Nanobody variants against a bacterial VWA domain-containing protein

A single tryptophan, set in a helix, distinguished the site studied on this bacterial VWA domain-containing protein. The site also included hydrophobic and lysine residues from helices and strands, and loops carrying serines, acidic residues and a proline.

Target sequence: MAGQGMGEYCVDIVMCIDATGSMAPIIDEVKKNAISFYEKFIESMEENDKEVETLRIKVIAFRDYGCDSEPMIESQFFTLPEGNDEFRAFVNGIEAKGGGDTPENALEAIALALKSDWTTGGAKRRHVILVFSDAPALPLGARASSSSYPSGMPADIAQLGAWWEATDQTLGSNYQAKAGRLVAFVPNAEPWTELQAWNRYWPAFSPAGTGLPDVDIQSAIDLVVGSF

Starting nanobody (VHH) sequence: QVQLQESGGGLVQPGGSLRLSCAASGFTFRSYGMNWVRQAPGEGREWVSSITSGGGFTYYADSVKGRFTIARDNVKNTLYLLMDSLKSDDTAVYYCARSLLQYTRNFEYYTSWGQGTQVTVSS

In silico complex, binder last:
Amino acid sequence: MAGQGMGEYCVDIVMCIDATGSMAPIIDEVKKNAISFYEKFIESMEENDKEVETLRIKVIAFRDYGCDSEPMIESQFFTLPEGNDEFRAFVNGIEAKGGGDTPENALEAIALALKSDWTTGGAKRRHVILVFSDAPALPLGARASSSSYPSGMPADIAQLGAWWEATDQTLGSNYQAKAGRLVAFVPNAEPWTELQAWNRYWPAFSPAGTGLPDVDIQSAIDLVVGSF
Amino acid sequence: QVQLQESGGGLVQPGGSLRLSCAASGFTFRSYGMNWVRQAPGEGREWVSSITSGGGFTYYADSVKGRFTIARDNVKNTLYLLMDSLKSDDTAVYYCARSLLQYTRNFEYYTSWGQGTQVTVSS
């Protein structure tokens, strides 16, 4: 619908993907849909009577700081649709490998996402963190002795939660809590179940130990848009 | 066109301090991870430090940890390296570099390099 006087959405999505070997089907799904992602997103927004001013997407492929030489592979934001080819090329370079155990550093990936260069422009903003993982997450800081572990991580899940609510000044990014949406395709296991205490958290739980069922990109987009 | 221009190098005594700057243009500076790399005469390139796009995470080589501080100003599009307690081993040309990843030590992912600035530590 033509909503004269309605604000347009500036949407930033940080897609956090568990890039261990068991996640190959999800990574392949993202690869297959990278070129059409913008069109699918716009269609879902229009079905909800919402207009998009800008859409940016960033990818964080995460593994285990203790087991991998490059446990976090984080792109810049790609502005879509102009950056479709660059987004696809980046995702095509992600290999489903490493980690070796069940839990990965997904909470650190969320911390990296929160410190992103989020947009402050536009009348309406959405700062979306979209997570795909088939495993429980390691506790924050479990790998803090790793040589690749950065300075500036939150100390524990309580501090990460304060970052999520933008009530802890150590975050220091332009993240805005009211704009925040955490959308997660994850197992019904810790800490994903504990995060249900967070505001603006939209989990789609899989049964523990079954991997991710056939999650398609359209369903992920629809859940993201539905959280607006 | 991506441009990176370092400045602030010079001659300094052991124990002294310098601040290097890298002015960036031709790309959206705030969206990229940035890096300092140095090269001593007759040696290969050595990664020194990295900082993520928002400045929230920083990384340091063991040889400089505790003495050097990387920082960025995303309003002025400038990368910094604050160097304290300088030693003769720090003598090198210092380059700033943009990377495809927010953090990597793999130079294959470094897409743009500055011309370098000379730092010389000697009595």

All structures and changes in binding described here came from a computational model that judged predicted interfaces, and none was measured. Residues are numbered sequentially along each chain, not by an antibody scheme. Each variant was made from the template, meaning the best design up to that point, and every edit was in one of the nanobody's binding loops, CDR1 to CDR3.

The first variant combined Leu100Ile and Tyr103Phe in CDR3. The starting design could not be placed reliably on the target, so neither old residue had assignable contacts. Predicted binding was improved, and this variant became the template. Ile100 lightly touched target Glu74, Ser75 and Gln76, while Phe103 grazed Glu70, Met72 and Ser148. Such faint contacts did not explain the gain, and neither edit could be credited alone.

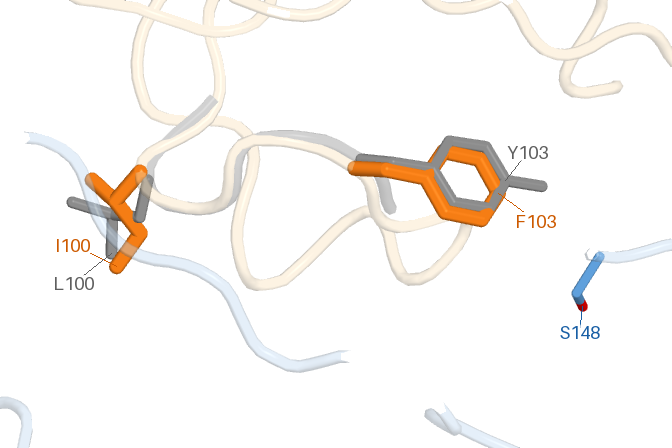
Tyr103Phe and Leu100Ile with target Ser148, showing old side chains in gray, new ones in orange and the target's residues in blue. Only one of the repeated predictions is pictured each time, with dashes for its possible hydrogen bonds; the description keeps to bonds found in a majority of the models.

Next came Tyr59Met in CDR2 with Arg105Asn in CDR3. Tyr59 had rested against target Ser148 and Pro150, and Arg105 had hydrogen bonded to Ser148. The pair was predicted to be very damaging. No dependable pose remained, perhaps because two contacts with the same target loop were altered at once.

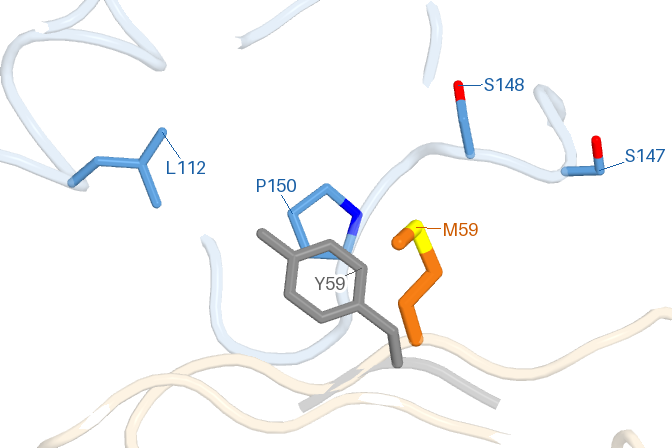
Tyr59Met with target Leu112, Ser147, Ser148 and Pro150.

Gly56Lys replaced a CDR2 glycine whose backbone hydrogen bonded to target Lys115. The variant ranked far worse, and the model no longer settled on a binding position. A long side chain may have crowded this part of the loop, with positive charge near Lys115 a possible further cost.

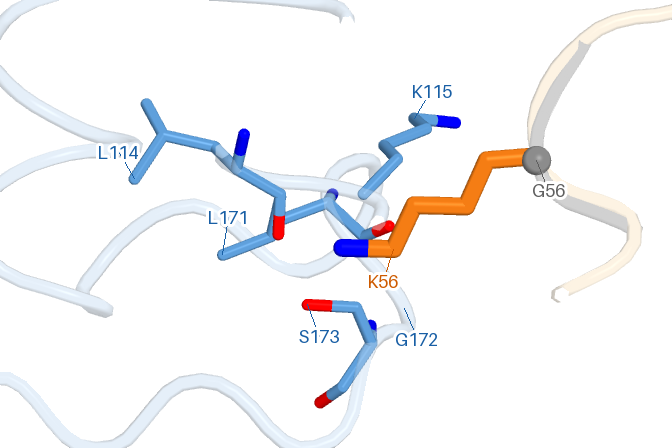
Gly56Lys, laid onto the earlier design's pose, with target Lys115, Leu171, Gly172 and Ser173.

Phe29Val changed a CDR1 residue that had no consistent contact with the target. Predicted binding was greatly improved, and the edit was carried forward. Val29 made no consistent contact either, but binder Ser31 gained a hydrogen bond to target Asp117. Binder Gly55 also formed a backbone-to-backbone hydrogen bond with target Lys115, while the bond from Gly56 was lost. The effect was probably indirect, with the smaller side chain letting CDR1 and neighboring CDR2 settle differently.

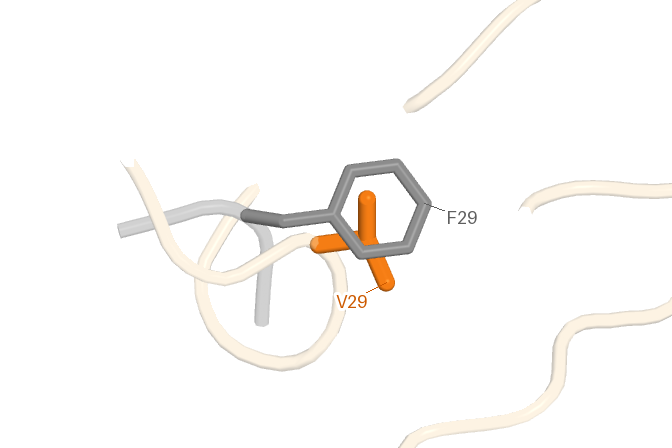
Phe29Val, with no target residue close enough to be drawn.

Gly54Asn and Tyr59Ile were then made together in CDR2. Gly54 had brushed target Lys115, Ser116 and Asp117, and Tyr59 had lain against Ser148, Tyr149 and Pro150. By the model, this variant was much less likely to bind. Its placement was uncertain, which could have reflected lost glycine flexibility, a lost aromatic ring, or both.

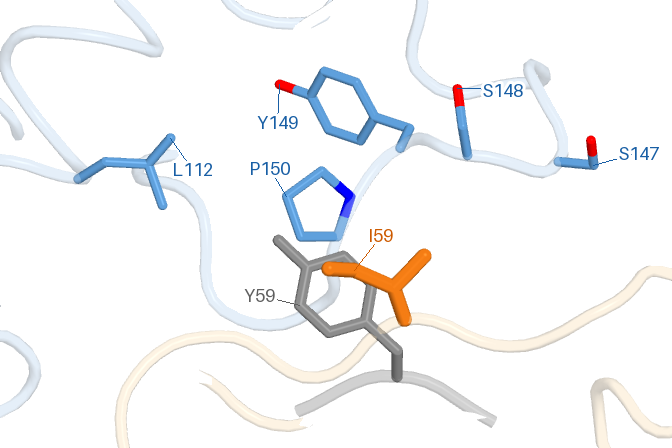
Tyr59Ile with target Leu112, Ser148, Tyr149 and Pro150.

Phe57Ser altered the CDR2 residue that nestled among target Ala111, Leu112, Lys115, Pro150, Gly152, Met153 and the site's tryptophan, Trp163. The edit was predicted to be very harmful. Ser57 only skimmed Leu112, Lys115 and Pro150, and binder Thr104 lost its hydrogen bond to target Glu70. A small polar side chain presumably left this largely hydrophobic pocket, formed by helix and loop residues, unfilled.

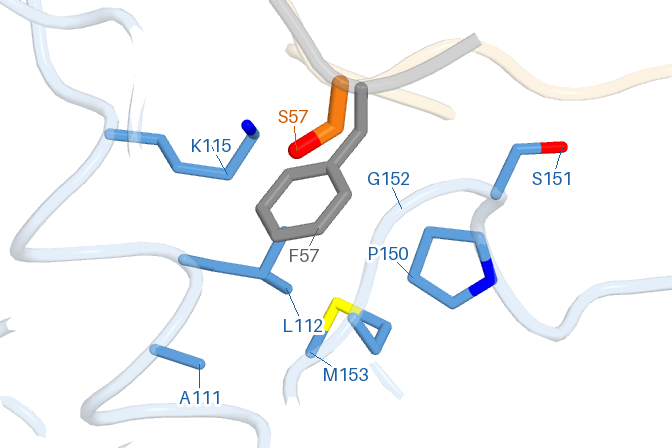
Phe57Ser with target Ala111, Leu112, Lys115, Pro150 and Met153.

Phe57Tyr added a hydroxyl to the ring that occupied the same pocket. Predicted binding was sharply reduced, and no reliable pose was found. The pocket may have had no room for the extra oxygen, or no hydrogen-bond partner to repay the cost of taking it out of water.

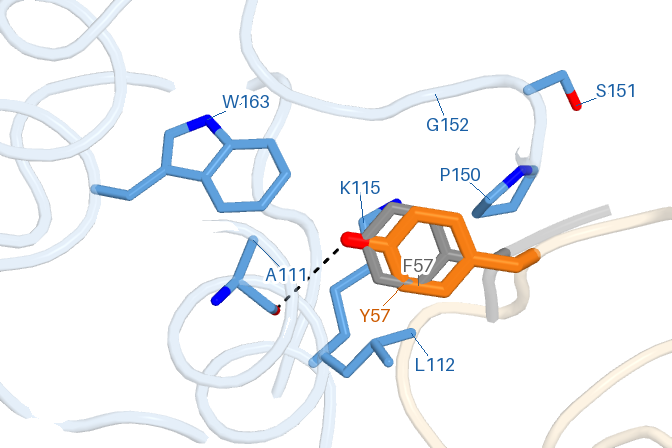
Phe57Tyr with target Ala111, Leu112, Lys115, Pro150 and Trp163.

The following variant paired Gly55Ser with Phe57Asp. Gly55 had supplied the backbone bond to target Lys115, and Phe57 the packing around Leu112 and Trp163. It ranked far worse and could not be positioned with confidence. Burying a carboxylate in a nonpolar pocket is costly and was a likely cause, although the serine's share was not separated out.

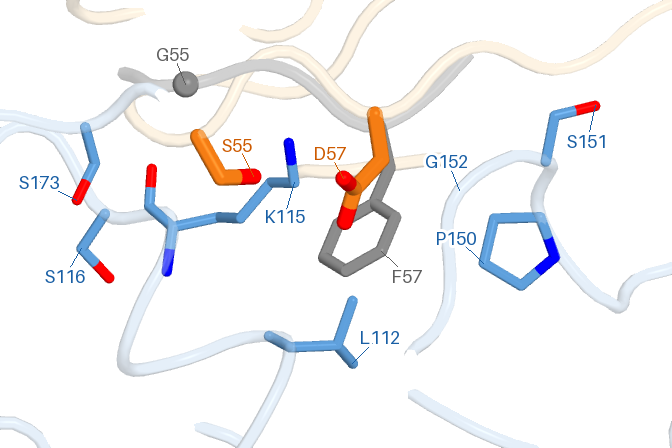
Phe57Asp and Gly55Ser, laid onto the earlier design's pose, with target Leu112, Lys115, Ser116 and Pro150.

Tyr59Leu put a branched aliphatic side chain in place of the ring lying on target Ser148, Tyr149 and Pro150. The model predicted it to be strongly damaging. Of those partners, Leu59 kept only Ser148. Binder Phe103 gained packing against target Pro150, but binder Tyr32 lost its packing with Gln76, and binder Gly55 and Gln102 lost their hydrogen bonds to the backbones of Lys115 and Ser75. Hydrophobicity alone seemed insufficient here: a flat ring against the proline may have helped seat the whole nanobody.

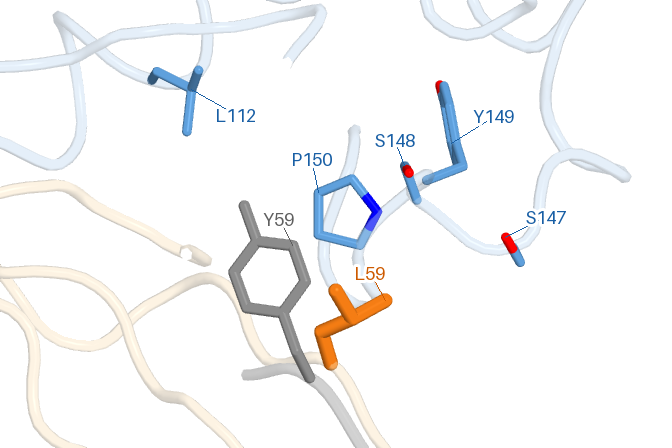
Tyr59Leu with target Ser147, Ser148, Tyr149 and Pro150.

In CDR3, Thr104Gly removed the side chain of a residue that hydrogen bonded to target Glu70. Binding was predicted to be much reduced, and the complex had no well-defined arrangement. Threonine's hydroxyl suits a carboxylate partner, so its removal probably mattered, and glycine may also have loosened the loop.

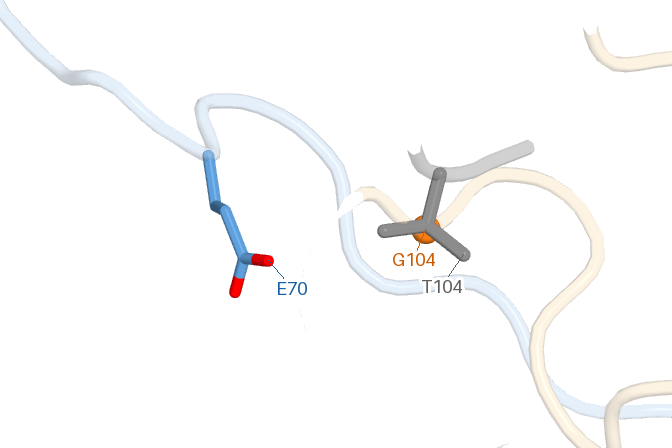
Thr104Gly with target Glu70.

Gly56Trp returned to a glycine that, in this template, only grazed target Lys115. The variant ranked far below the template. Trp56 packed against target Gly172 and Ser173, but hydrogen bonds were lost between binder Ser31 and target Asp117, binder Gly55 and target Lys115, and binder Thr58 and target Ser151. The bulky ring apparently made its new contacts at the price of shifting the loops away from their partners.

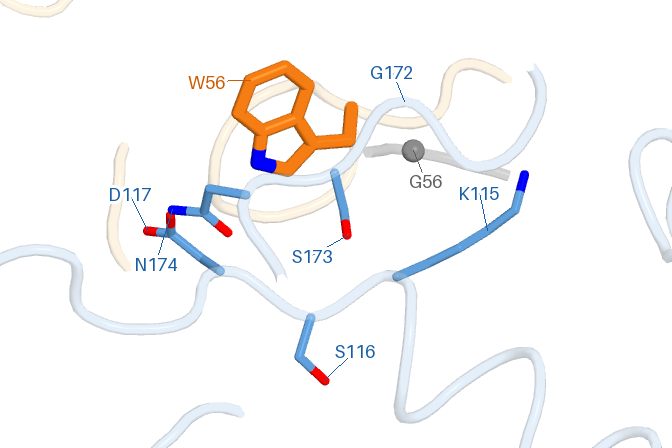
Gly56Trp with target Lys115, Asp117, Gly172 and Ser173.

Phe57Leu exchanged the ring in the Trp163 pocket for a smaller nonpolar group. This was predicted to be highly harmful. Leu57 packed only against target Lys115, and binder Tyr59 lost its packing with target Ser148. Together with the serine and tyrosine results, this suggested that the pocket selected for the reach, flat shape and nonpolar tip of phenylalanine.

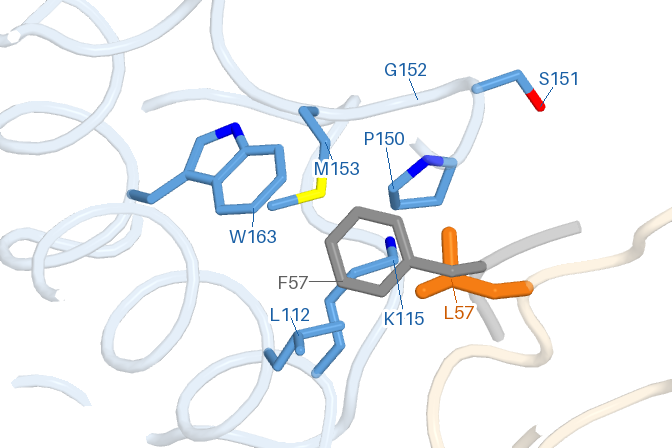
Phe57Leu with target Leu112, Lys115, Pro150, Met153 and Trp163.

Tyr59Asn placed a short amide where tyrosine had covered target Ser148 through Pro150. The model rated the variant far less likely to bind. Asn59 hydrogen bonded to the Ser148 backbone and binder Phe103 packed against Pro150, while binder Thr104 lost its bond to target Glu70. The new polar contact evidently could not replace the broad surface of the ring.

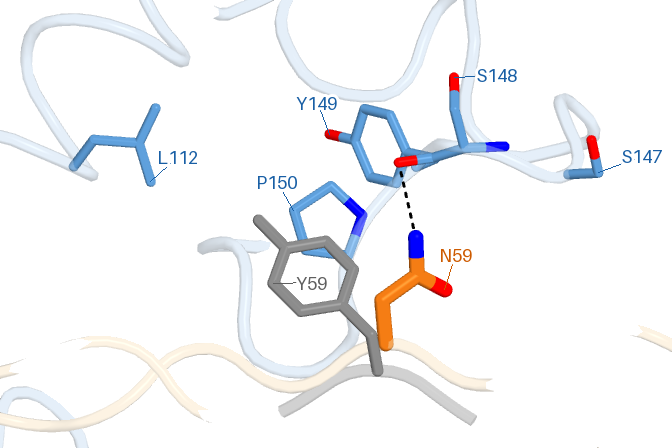
Tyr59Asn with target Leu112, Ser148, Tyr149 and Pro150.

Ser31Asn in CDR1 was combined with Gly56Leu in CDR2. Ser31 had hydrogen bonded to target Asp117, and Gly56 had been in slight contact with Lys115. The combination ranked much worse, with no trustworthy pose. The other edits at position 56 made the leucine a plausible cause, but the longer side chain at position 31 could also have contributed.

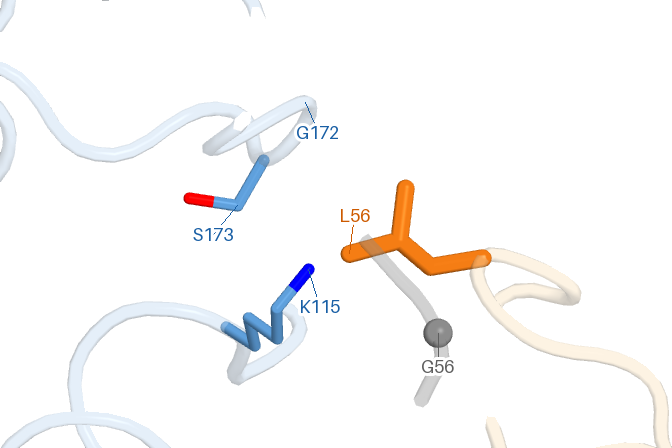
Gly56Leu with target Lys115, Gly172 and Ser173.

Another variant carried Tyr32Leu in CDR1 and Gly55Tyr in CDR2. Tyr32 had leaned on target Gln76, and Gly55 had bonded to the Lys115 backbone. Predicted binding was greatly reduced. Leu32 still packed against Gln76, while Tyr55 kept the backbone bond, added a further hydrogen bond to Lys115 and lay against target Gly172, Ser173 and Asn174. Binder Ser31, however, lost its bond to target Asp117. That loss may have mattered, but the contacts did not fully explain so large a drop.

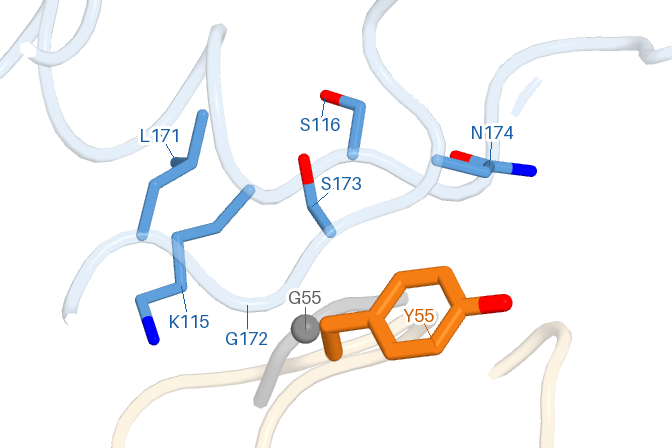
Gly55Tyr with target Lys115, Gly172, Ser173 and Asn174.

Ser53Gly trimmed a CDR2 residue that made glancing contact with target Lys58, Lys115, Ser116 and Asp117. The edit was predicted to be advantageous and joined the template. Gly53 retained only a light touch on Lys115, so no new contact accounted for the gain. Glycine may have eased crowding or allowed a more favorable backbone turn.

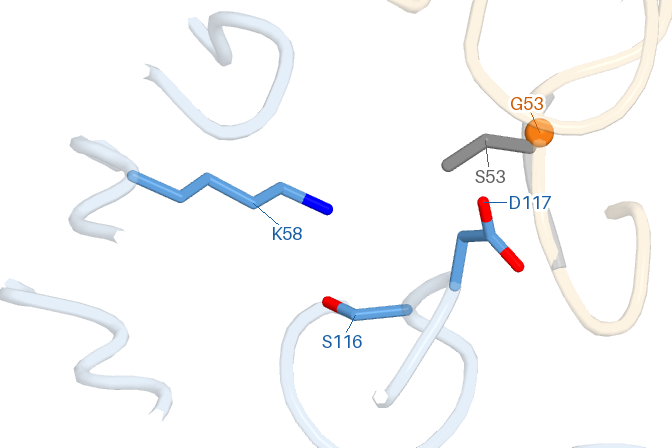
Ser53Gly with target Lys58, Ser116 and Asp117.

Gly54Ala and Gly56Lys were made on that template. Gly54 had lightly contacted target Lys115, Ser116 and Asp117, and Gly56 had brushed Lys115. Together the edits were predicted to be severely damaging, and the model found no convincing placement. This fitted a need for a compact, flexible turn, though Gly56Lys had already been harmful alone and the alanine's effect remained unknown.

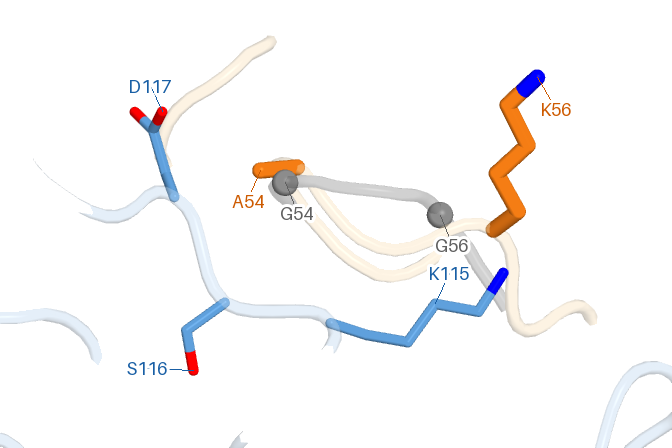
Gly54Ala and Gly56Lys with target Lys115, Ser116 and Asp117.

The best design overall carried Phe29Val, Ser53Gly, Leu100Ile and Tyr103Phe. It ranked far better than the starting nanobody, and its interface was predicted with confidence.

Final sequence: QVQLQESGGGLVQPGGSLRLSCAASGFTVRSYGMNWVRQAPGEGREWVSSITGGGGFTYYADSVKGRFTIARDNVKNTLYLLMDSLKSDDTAVYYCARSILQFTRNFEYYTSWGQGTQVTVSS

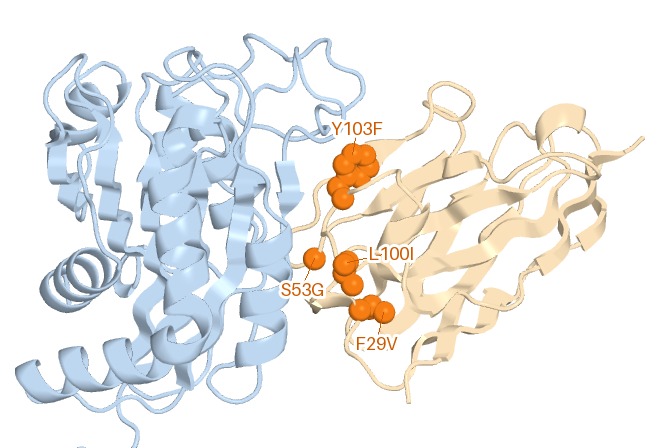
The whole final complex, with the target in pale blue, the binder in pale orange and the side chains that differ from the start as orange spheres.

The predictions favored a binder anchored by aromatic residues in CDR2. Position 57 called for phenylalanine in the target pocket lined by Leu112, Lys115, Pro150, Met153 and Trp163, and position 59 for tyrosine against target Ser148 through Pro150. Beside them, the model preferred glycines from 53 to 56, with backbone hydrogen bonds joining binder Gly55 to target Lys115 and binder Thr58 to target Ser151.

The other loops completed the favored interface. In CDR1, valine was preferred to phenylalanine at position 29, Arg30 packed against target Asp117, Ser31 hydrogen bonded to that same aspartate, and Tyr32 rested on target Gln76. In CDR3, Leu101 met the hydrophobic target residues Ile73 and Phe90, Gln102 bonded to the target backbone at Glu74 and Ser75, and Thr104 and Arg105 hydrogen bonded to target Glu70 and Ser148, respectively. Among these contacting residues, only Thr104 was edited alone.

The predictions argued against smaller or more polar side chains at binder positions 57 and 59, against bulk at 56, and against stripping the side chain from 104. Extra packing on target Gly172 and Ser173 came only in variants that lost existing hydrogen bonds and ranked far worse. The model instead favored keeping the anchors intact and making modest edits at nearby residues that had little contact with the target.